# Reading a nanobody interface on a bacterial rhodanese domain

Our target is a bacterial rhodanese domain-containing protein, and our binder is a nanobody of 113 residues.

Target: MKLGYTDVYCFRGGIPEWRSFSYPMVVNEASMKMRIKKLKPKKLAKLMKKTDIFVVDVRPKDFKRDSSFIIGSIHCPLLDLTERYHEFPKDKQIVLTDWAMRQSPLAAKYLINEGYPVIGVLKGGIERWKHDNLPVENR

Starting design: QVQLVESGGGLVQPGRSLRLSCAASGYDVEYLVMAWYRQAPGKQRELVASIYTGGNTKYADSVKGRFTISRDNGKNTVYLQMNSLKPEDTAVYYCNVNRTRYWGQGTQVTVSS

A model of the two together, with the target as the first chain:
Amino acid sequence: MKLGYTDVYCFRGGIPEWRSFSYPMVVNEASMKMRIKKLKPKKLAKLMKKTDIFVVDVRPKDFKRDSSFIIGSIHCPLLDLTERYHEFPKDKQIVLTDWAMRQSPLAAKYLINEGYPVIGVLKGGIERWKHDNLPVENR
Amino acid sequence: QVQLVESGGGLVQPGRSLRLSCAASGYDVEYLVMAWYRQAPGKQRELVASIYTGGNTKYADSVKGRFTISRDNGKNTVYLQMNSLKPEDTAVYYCNVNRTRYWGQGTQVTVSS
Repeated sequence: MKLGYTDVYCFRGGIPEWRSFSYPMVVNEASMKMRIKKLKPKKLAKLMKKTDIFVVDVRPKDFKRDSSFIIGSIHCPLLDLTERYHEFPKDKQIVLTDWAMRQSPLAAKYLINEGYPVIGVLKGGIERWKHDNLPVENR
Repeated sequence: QVQLVESGGGLVQPGRSLRLSCAASGYDVEYLVMAWYRQAPGKQRELVASIYTGGNTKYADSVKGRFTISRDNGKNTVYLQMNSLKPEDTAVYYCNVNRTRYWGQGTQVTVSS
């Protein structure tokens, strides 16, 4: 049993001070070793044509750089993830994205630990998706 | 749409082993979370094992240490190695793209003397 340790650890694992909370290291090693598949934009687009993929964008609510989203994706800022992830479908394959893949791997690891069928993160984030001229919607 | 064909079931004595296969077509198992489920008569279908795209695996407590899920991307096939089988493992086993509605016909595993 992890003494509240896994929930707090996974959500805060991308913050430098988290390493002071990863005790004992053996208990957290599985999460640190977890390999997250990075799906190139064109590969993800191809999968979305064949499989019902649930795309979650974890960019902050006030992200000013870009207001475009992958068509059909939902916006769940990373800070809200621990409270809102129960709303996600458990019967769809899940992909996490953000602007440039800095935070989406953390979100992916969290959801995998909660038993969700995460297939990976969008390689290069929305930035690369748009560079590849793949469809978006403005919100 | 993924098409999944389960095989390898049969009648075995307690303590013996079986290996189930799930041949997939339509797209690559390498990019999907794949899972084995089972349904015993009169019971709800339950998750047995999952394999994630990065290689991580998860197991139901009742099968941990006895069952191993694996994937051969070259054959586009997912396996369930079932060791130390018990009568309570008797069920129809289904390979699935983790809780999706696209279920195969399943393969019967019966563990009995």

Every structure and binding outcome here is a computed prediction, not a laboratory measurement. Residues are numbered sequentially along each chain, not by an antibody scheme.

The starting design engages the target with all three binding loops. In CDR1, Tyr31 lies against the target's Lys37, Leu39, Lys43 and Leu47, while Val33 makes a backbone hydrogen bond to its Gln93. CDR2 covers the target's Met34, Ile112 and Ile119, and CDR3 reaches its Asp91, Gln93 and Pro117.

Each round mutates the template, meaning the best design so far. Mutated residues belong to the binder, and the partners they touch belong to the target.

## Round 1

Tyr31 to Ile comes with Gly54 to Glu. Tyr31 packs against Lys37, Leu39, Lys43 and Leu47, while Gly54 grazes Arg35.

The predicted verdict is strongly detrimental, and the template stays. No reliable pose emerges. Isoleucine may be too short to span the tyrosine's patch, although Glu54 could also be responsible.

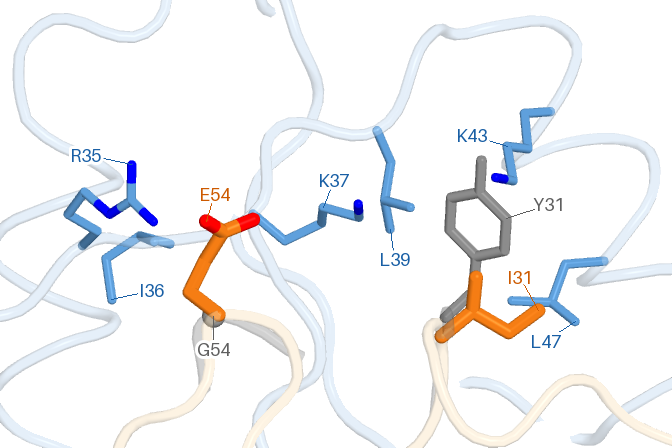
Tyr31 to Ile and Gly54 to Glu near the target's Arg35, Lys37, Leu39, Lys43 and Leu47, with old side chains gray, new ones orange and target residues blue. Dashes in these pictures mark polar contacts in a single prediction; some don't hold up in repeat predictions, and the text doesn't count them.

## Round 2

We take Val33 to Tyr, Tyr52 to Ile and Thr53 to Leu. Val33 rests on the Pro117 to Ile119 stretch. Tyr52 covers Ile112 and Pro117, Thr53 covers Lys37 and Ile119, and they hydrogen-bond to the backbone of Tyr116 and Ile119, respectively.

This variant is dropped, with far worse predicted binding. Its placement is uncertain, but losing the hydroxyls at 52 and 53 or crowding position 33 could explain the result.

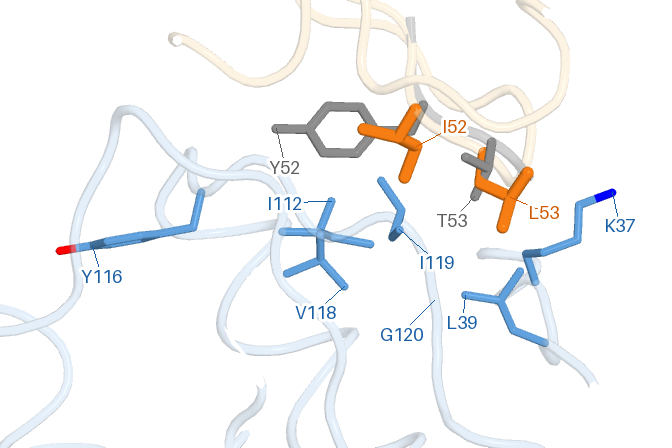
Thr53 to Leu and Tyr52 to Ile, overlaid on the earlier pose near the target's Lys37, Ile112, Tyr116 and Ile119.

## Round 3

Thr57 to Arg changes a CDR2 residue with no lasting target contact.

With it, the binder is expected to track the template closely, so the template stays. Arginine finds no steady partner either, which probably explains why its charge matters so little.

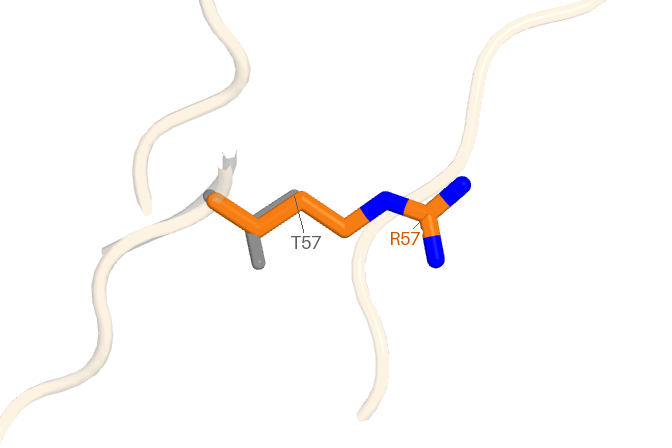
Thr57 to Arg, with no target residue close enough to draw.

## Round 4

Tyr27 to His accompanies Asn98 to Trp. Tyr27 leans on Lys50 and hydrogen-bonds to Thr51, while Asn98 touches Pro117.

The variant is predicted to bind more avidly and becomes the template. His27 packs against Lys50 and Thr51 without the hydrogen bond. Trp98 covers Gly115 and Pro117, and its backbone bonds to Gln93. The binder's Arg101 gains a salt bridge to Asp52, though its Leu32 and Val97 loosen from Gln93. A broad indole plausibly suits a glycine and proline surface, but neither mutation is tested alone.

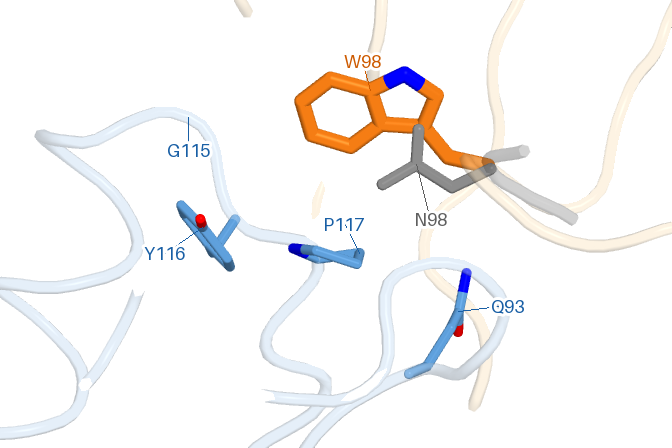
Asn98 to Trp beside the target's Gln93, Gly115, Tyr116 and Pro117.

## Round 5

Val33 to Tyr is paired with Trp98 to Leu. Both original residues touch Pro117 and bond to Gln93 through their backbones, and Val33 also meets Ile119.

These mutations make the predicted interaction much weaker and are discarded. No dependable pose results. Tyrosine may overfill the valine's space, or leucine may cover too little of the tryptophan's.

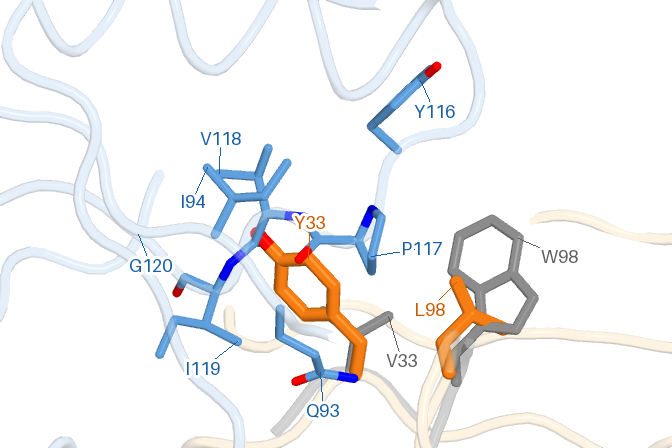
Val33 to Tyr and Trp98 to Leu, overlaid on the earlier pose near the target's Gln93, Pro117 and Ile119.

## Round 6

Here we have Leu32 to Phe, Arg101 to Lys and Tyr102 to Lys. Leu32 brushes Thr51, Gln93 and Ile119. Arg101 forms a salt bridge with Asp52, which Tyr102 just reaches.

This sequence is modelled as binding far more loosely, so the template stands. Phe32 packs on Thr51 and Gln93, but neither lysine holds a contact, and the binder's His27 loses its packing. Keeping a positive charge at 101 does not preserve the bridge here, perhaps because arginine's forked tip grips a carboxylate better.

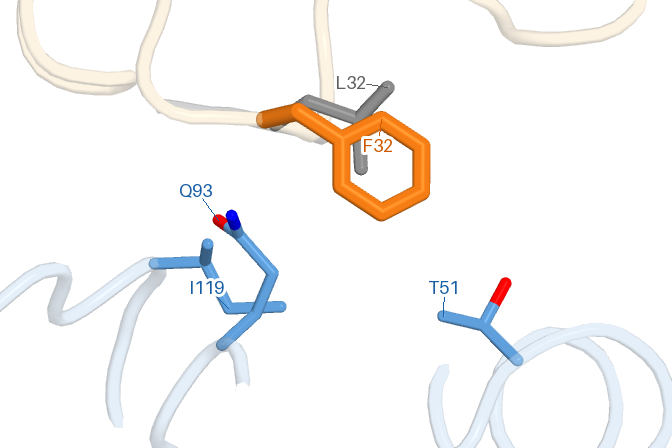
Leu32 to Phe beside the target's Thr51, Gln93 and Ile119.

## Round 7

Tyr31 to Phe joins Val33 to Lys. Tyr31 occupies the patch around Leu39 and Leu47, while Val33 sits against Gln93, Pro117 and Ile119.

The computed effect is severely detrimental, and neither is kept. The binder cannot be placed with confidence. Burying lysine against proline and isoleucine is probably costly, though the missing hydroxyl at 31 may also matter.

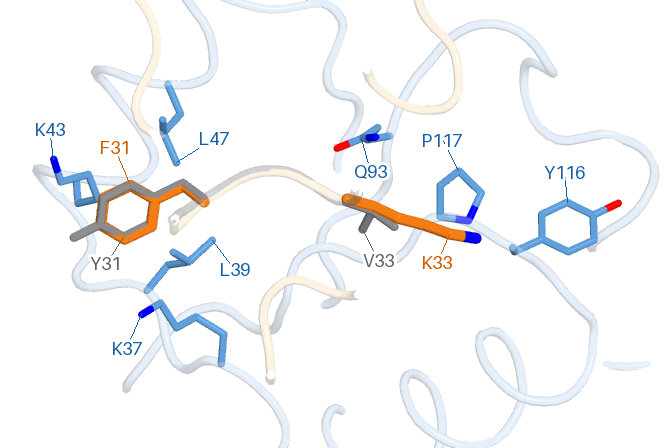
Tyr31 to Phe and Val33 to Lys, overlaid on the earlier pose near the target's Leu39, Leu47, Gln93 and Pro117.

## Round 8

The mutations are His27 to Tyr, Trp98 to Asn and Arg99 to His. His27 touches Lys50 and Thr51. Trp98 and Arg99 both lie on Pro117, and Arg99 hydrogen-bonds to the Gly115 backbone.

We drop this variant, whose predicted binding is far worse. It has no credible pose. The sequence is simply the starting design plus His99, so beyond undoing the gain of round 4, it suggests that histidine fits poorly there.

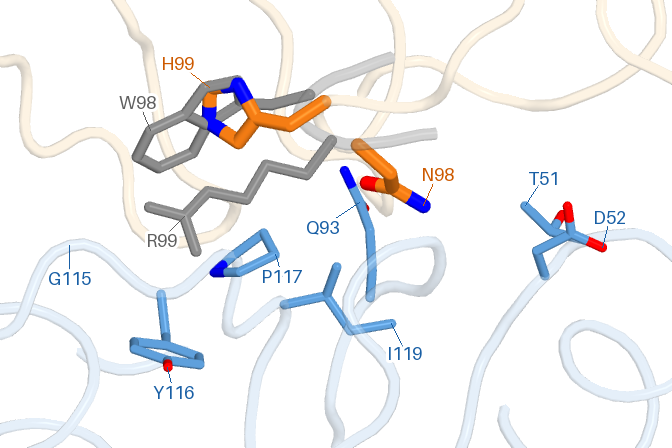
Trp98 to Asn and Arg99 to His, overlaid on the earlier pose near the target's Gln93, Gly115 and Pro117.

## Round 9

Val97 to Gln comes with Trp98 to Tyr. Val97 skims Gln93, while Trp98 covers Gly115 and Pro117.

With both, the binder is expected to fall far short of the template, which stays. The pose is unresolved. A smaller ring may not replace the indole, or glutamine may disturb the base of the loop.

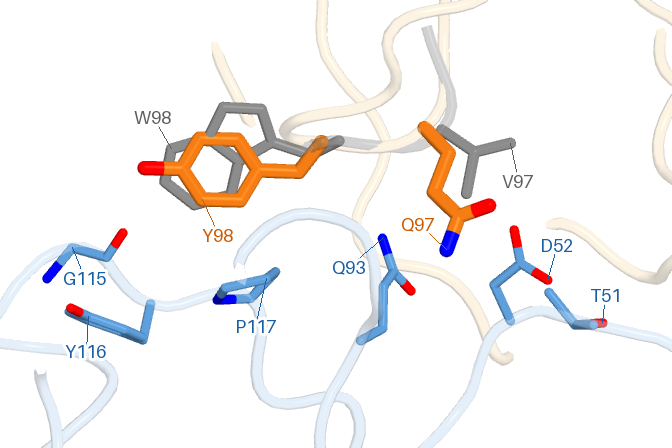
Trp98 to Tyr and Val97 to Gln, overlaid on the earlier pose near the target's Gln93, Gly115 and Pro117.

## Round 10

Asn56 to Leu alters a residue that now only grazes Met34.

The variant is predicted to bind more avidly and becomes the template. Leu56 packs against Met34, although the binder's Tyr52 slips off Pro117. This mutation stands alone, so it earns the credit, probably because a hydrocarbon side chain suits methionine better than a polar amide does.

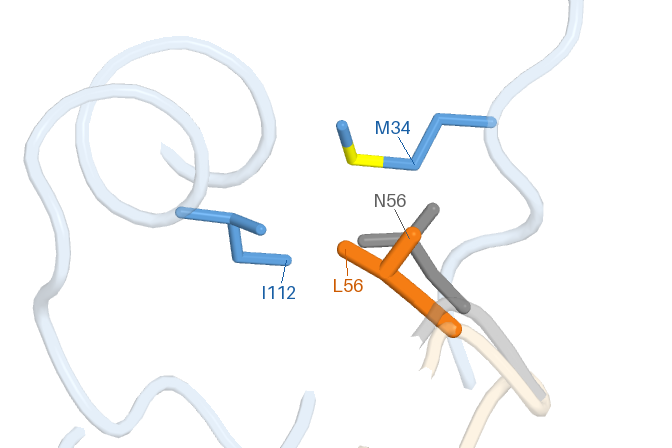
Asn56 to Leu near the target's Met34 and Ile112.

## Round 11

Glu30 to Tyr is combined with Arg101 to His. The original residues form salt bridges with Lys37 and Asp52, respectively.

The predicted interaction becomes much weaker, and the template is unchanged. Tyr30 packs on Lys37 and hydrogen-bonds to it, while His101 hardly reaches Asp52. These neutral contacts apparently cannot replace the charge pairs, though we cannot tell which loss matters more.

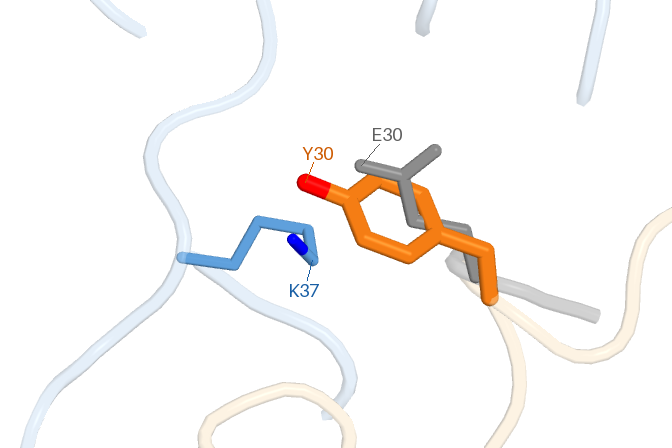
Glu30 to Tyr beside the target's Lys37.

## Round 12

We take Gly54 to Ala, Thr57 to Arg and Arg99 to Lys. Gly54 brushes Arg35, and Thr57 has no steady partner. Arg99 rests on Pro117 and hydrogen-bonds to the backbones of Lys92 and Gly115.

This sequence is modelled as binding more tightly, and all three mutations enter the template. Ala54 packs against Arg35 and Ile36, Arg57 remains free, and Lys99 keeps Pro117 without the hydrogen bonds. Alanine's methyl filling a small gap is a plausible explanation, but it is not isolated.

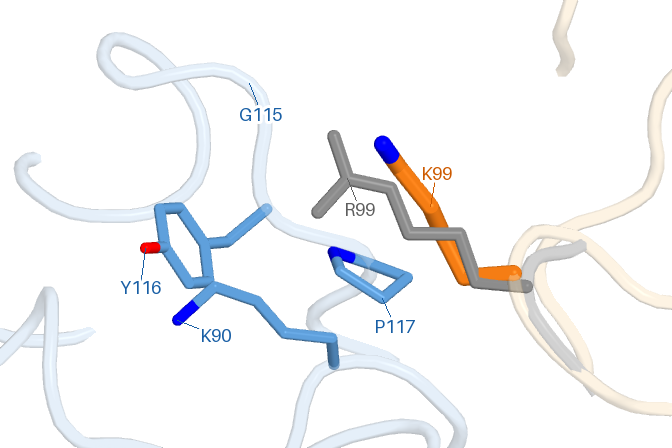
Arg99 to Lys near the target's Lys90, Gly115, Tyr116 and Pro117.

## Round 13

The mutations are Tyr31 to Phe, Thr53 to Tyr and Lys99 to Phe. Tyr31 covers the Leu39 patch, Thr53 fits against Lys37 and Ile119, and Lys99 touches Pro117.

The predicted verdict is heavily detrimental, so none is retained. No trustworthy pose appears. A ring may be too bulky at 53, but Phe31 also features in round 7, leaving the cause open.

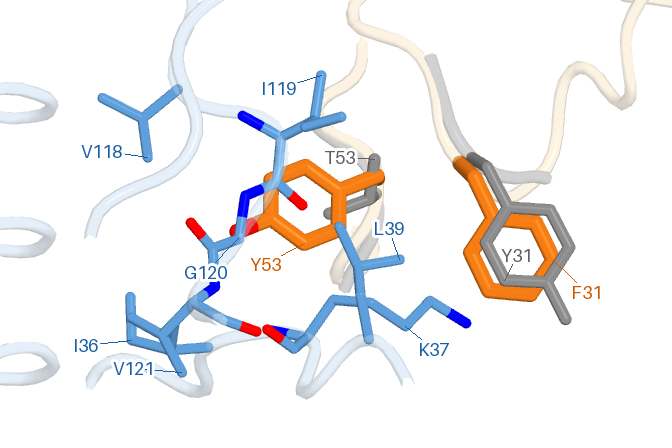
Tyr31 to Phe and Thr53 to Tyr, overlaid on the earlier pose near the target's Lys37, Leu39 and Ile119.

## Round 14

Tyr102 to His replaces a residue in slight contact with Thr51 and Asp52.

This variant is dropped, as it is predicted to bind far worse. His102 holds no steady contact. The binder's Trp98 trades its backbone bond to Gln93 for a bond to the Lys90 backbone, and its Lys99 leaves Pro117. Tyr102's own contacts cannot explain so large a loss, so it may help position CDR3.

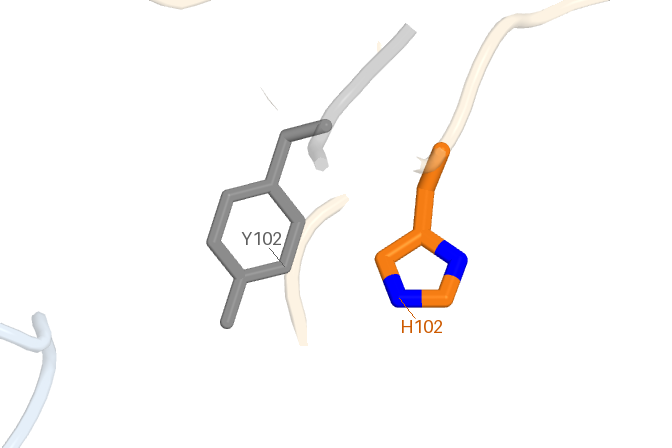
Tyr102 to His, with the old binder laid onto the new pose and no target residue close enough to draw.

## Round 15

Tyr52 to Asn accompanies Tyr102 to Ile. Tyr52 packs on Ile112 and hydrogen-bonds to the Tyr116 backbone, while Tyr102 skims Thr51 and Asp52.

With these, the binder is expected to underperform the template, which stays. Asn52 scarcely reaches Ile112, and Ile102 has no steady partner. The binder's Ala54 also loses Ile36, and its Lys58 loses a hydrogen bond to the Ile112 backbone. Asparagine is probably too short, although Ile102 may share the blame.

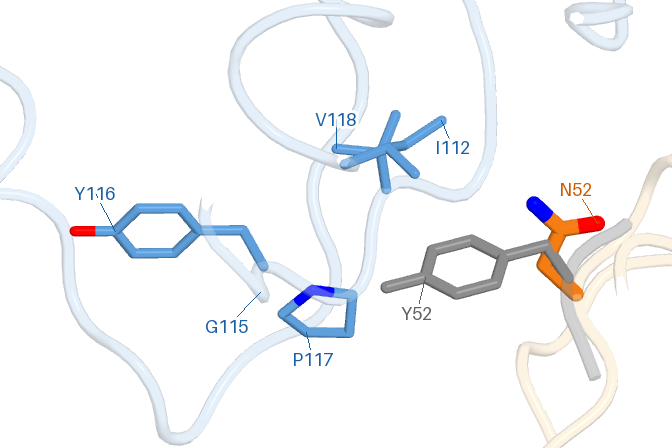
Tyr52 to Asn near the target's Ile112, Tyr116 and Pro117.

## What this target wants

The best design comes from round 12 and carries His27, Ala54, Leu56, Arg57, Trp98 and Lys99. Its interface is confidently modelled, and its predicted binding is far better than the starting design's.

Final design: QVQLVESGGGLVQPGRSLRLSCAASGHDVEYLVMAWYRQAPGKQRELVASIYTAGLRKYADSVKGRFTISRDNGKNTVYLQMNSLKPEDTAVYYCNVWKTRYWGQGTQVTVSS

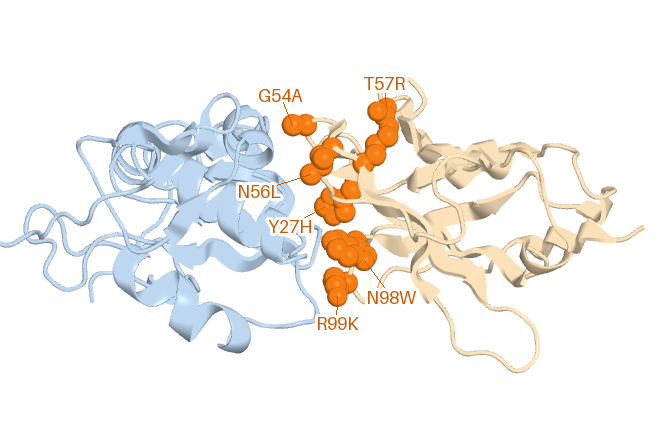
The final complex, with the target pale blue, the binder pale orange and side chains that differ from the start shown as orange spheres.

The predictions favor close packing along the target's Gly115 to Ile119 stretch, with a compact valine at binder position 33, a broad tryptophan at 98 and a small, polar threonine at 53. Backbone hydrogen bonds from 33 and 98 hold the target's Gln93. Tyrosines at 31 and 52 cover its Leu39 patch and Ile112, respectively.

At the edges, they favor leucine at 56 against the target's Met34 and alanine at 54 against its Arg35 and Ile36. Glu30 and Arg101 supply opposite charges for the target's Lys37 and Asp52. Position 57 tolerates threonine or arginine, while Tyr102 is worth keeping despite its light contact.

Most of these preferences are inferred from combined mutations. With that caution, the predictions argue against bulk or charge at 33, larger side chains at 53, smaller ones at 31, 52 or 98, rings at 99, histidine at 102, and giving up the salt bridges.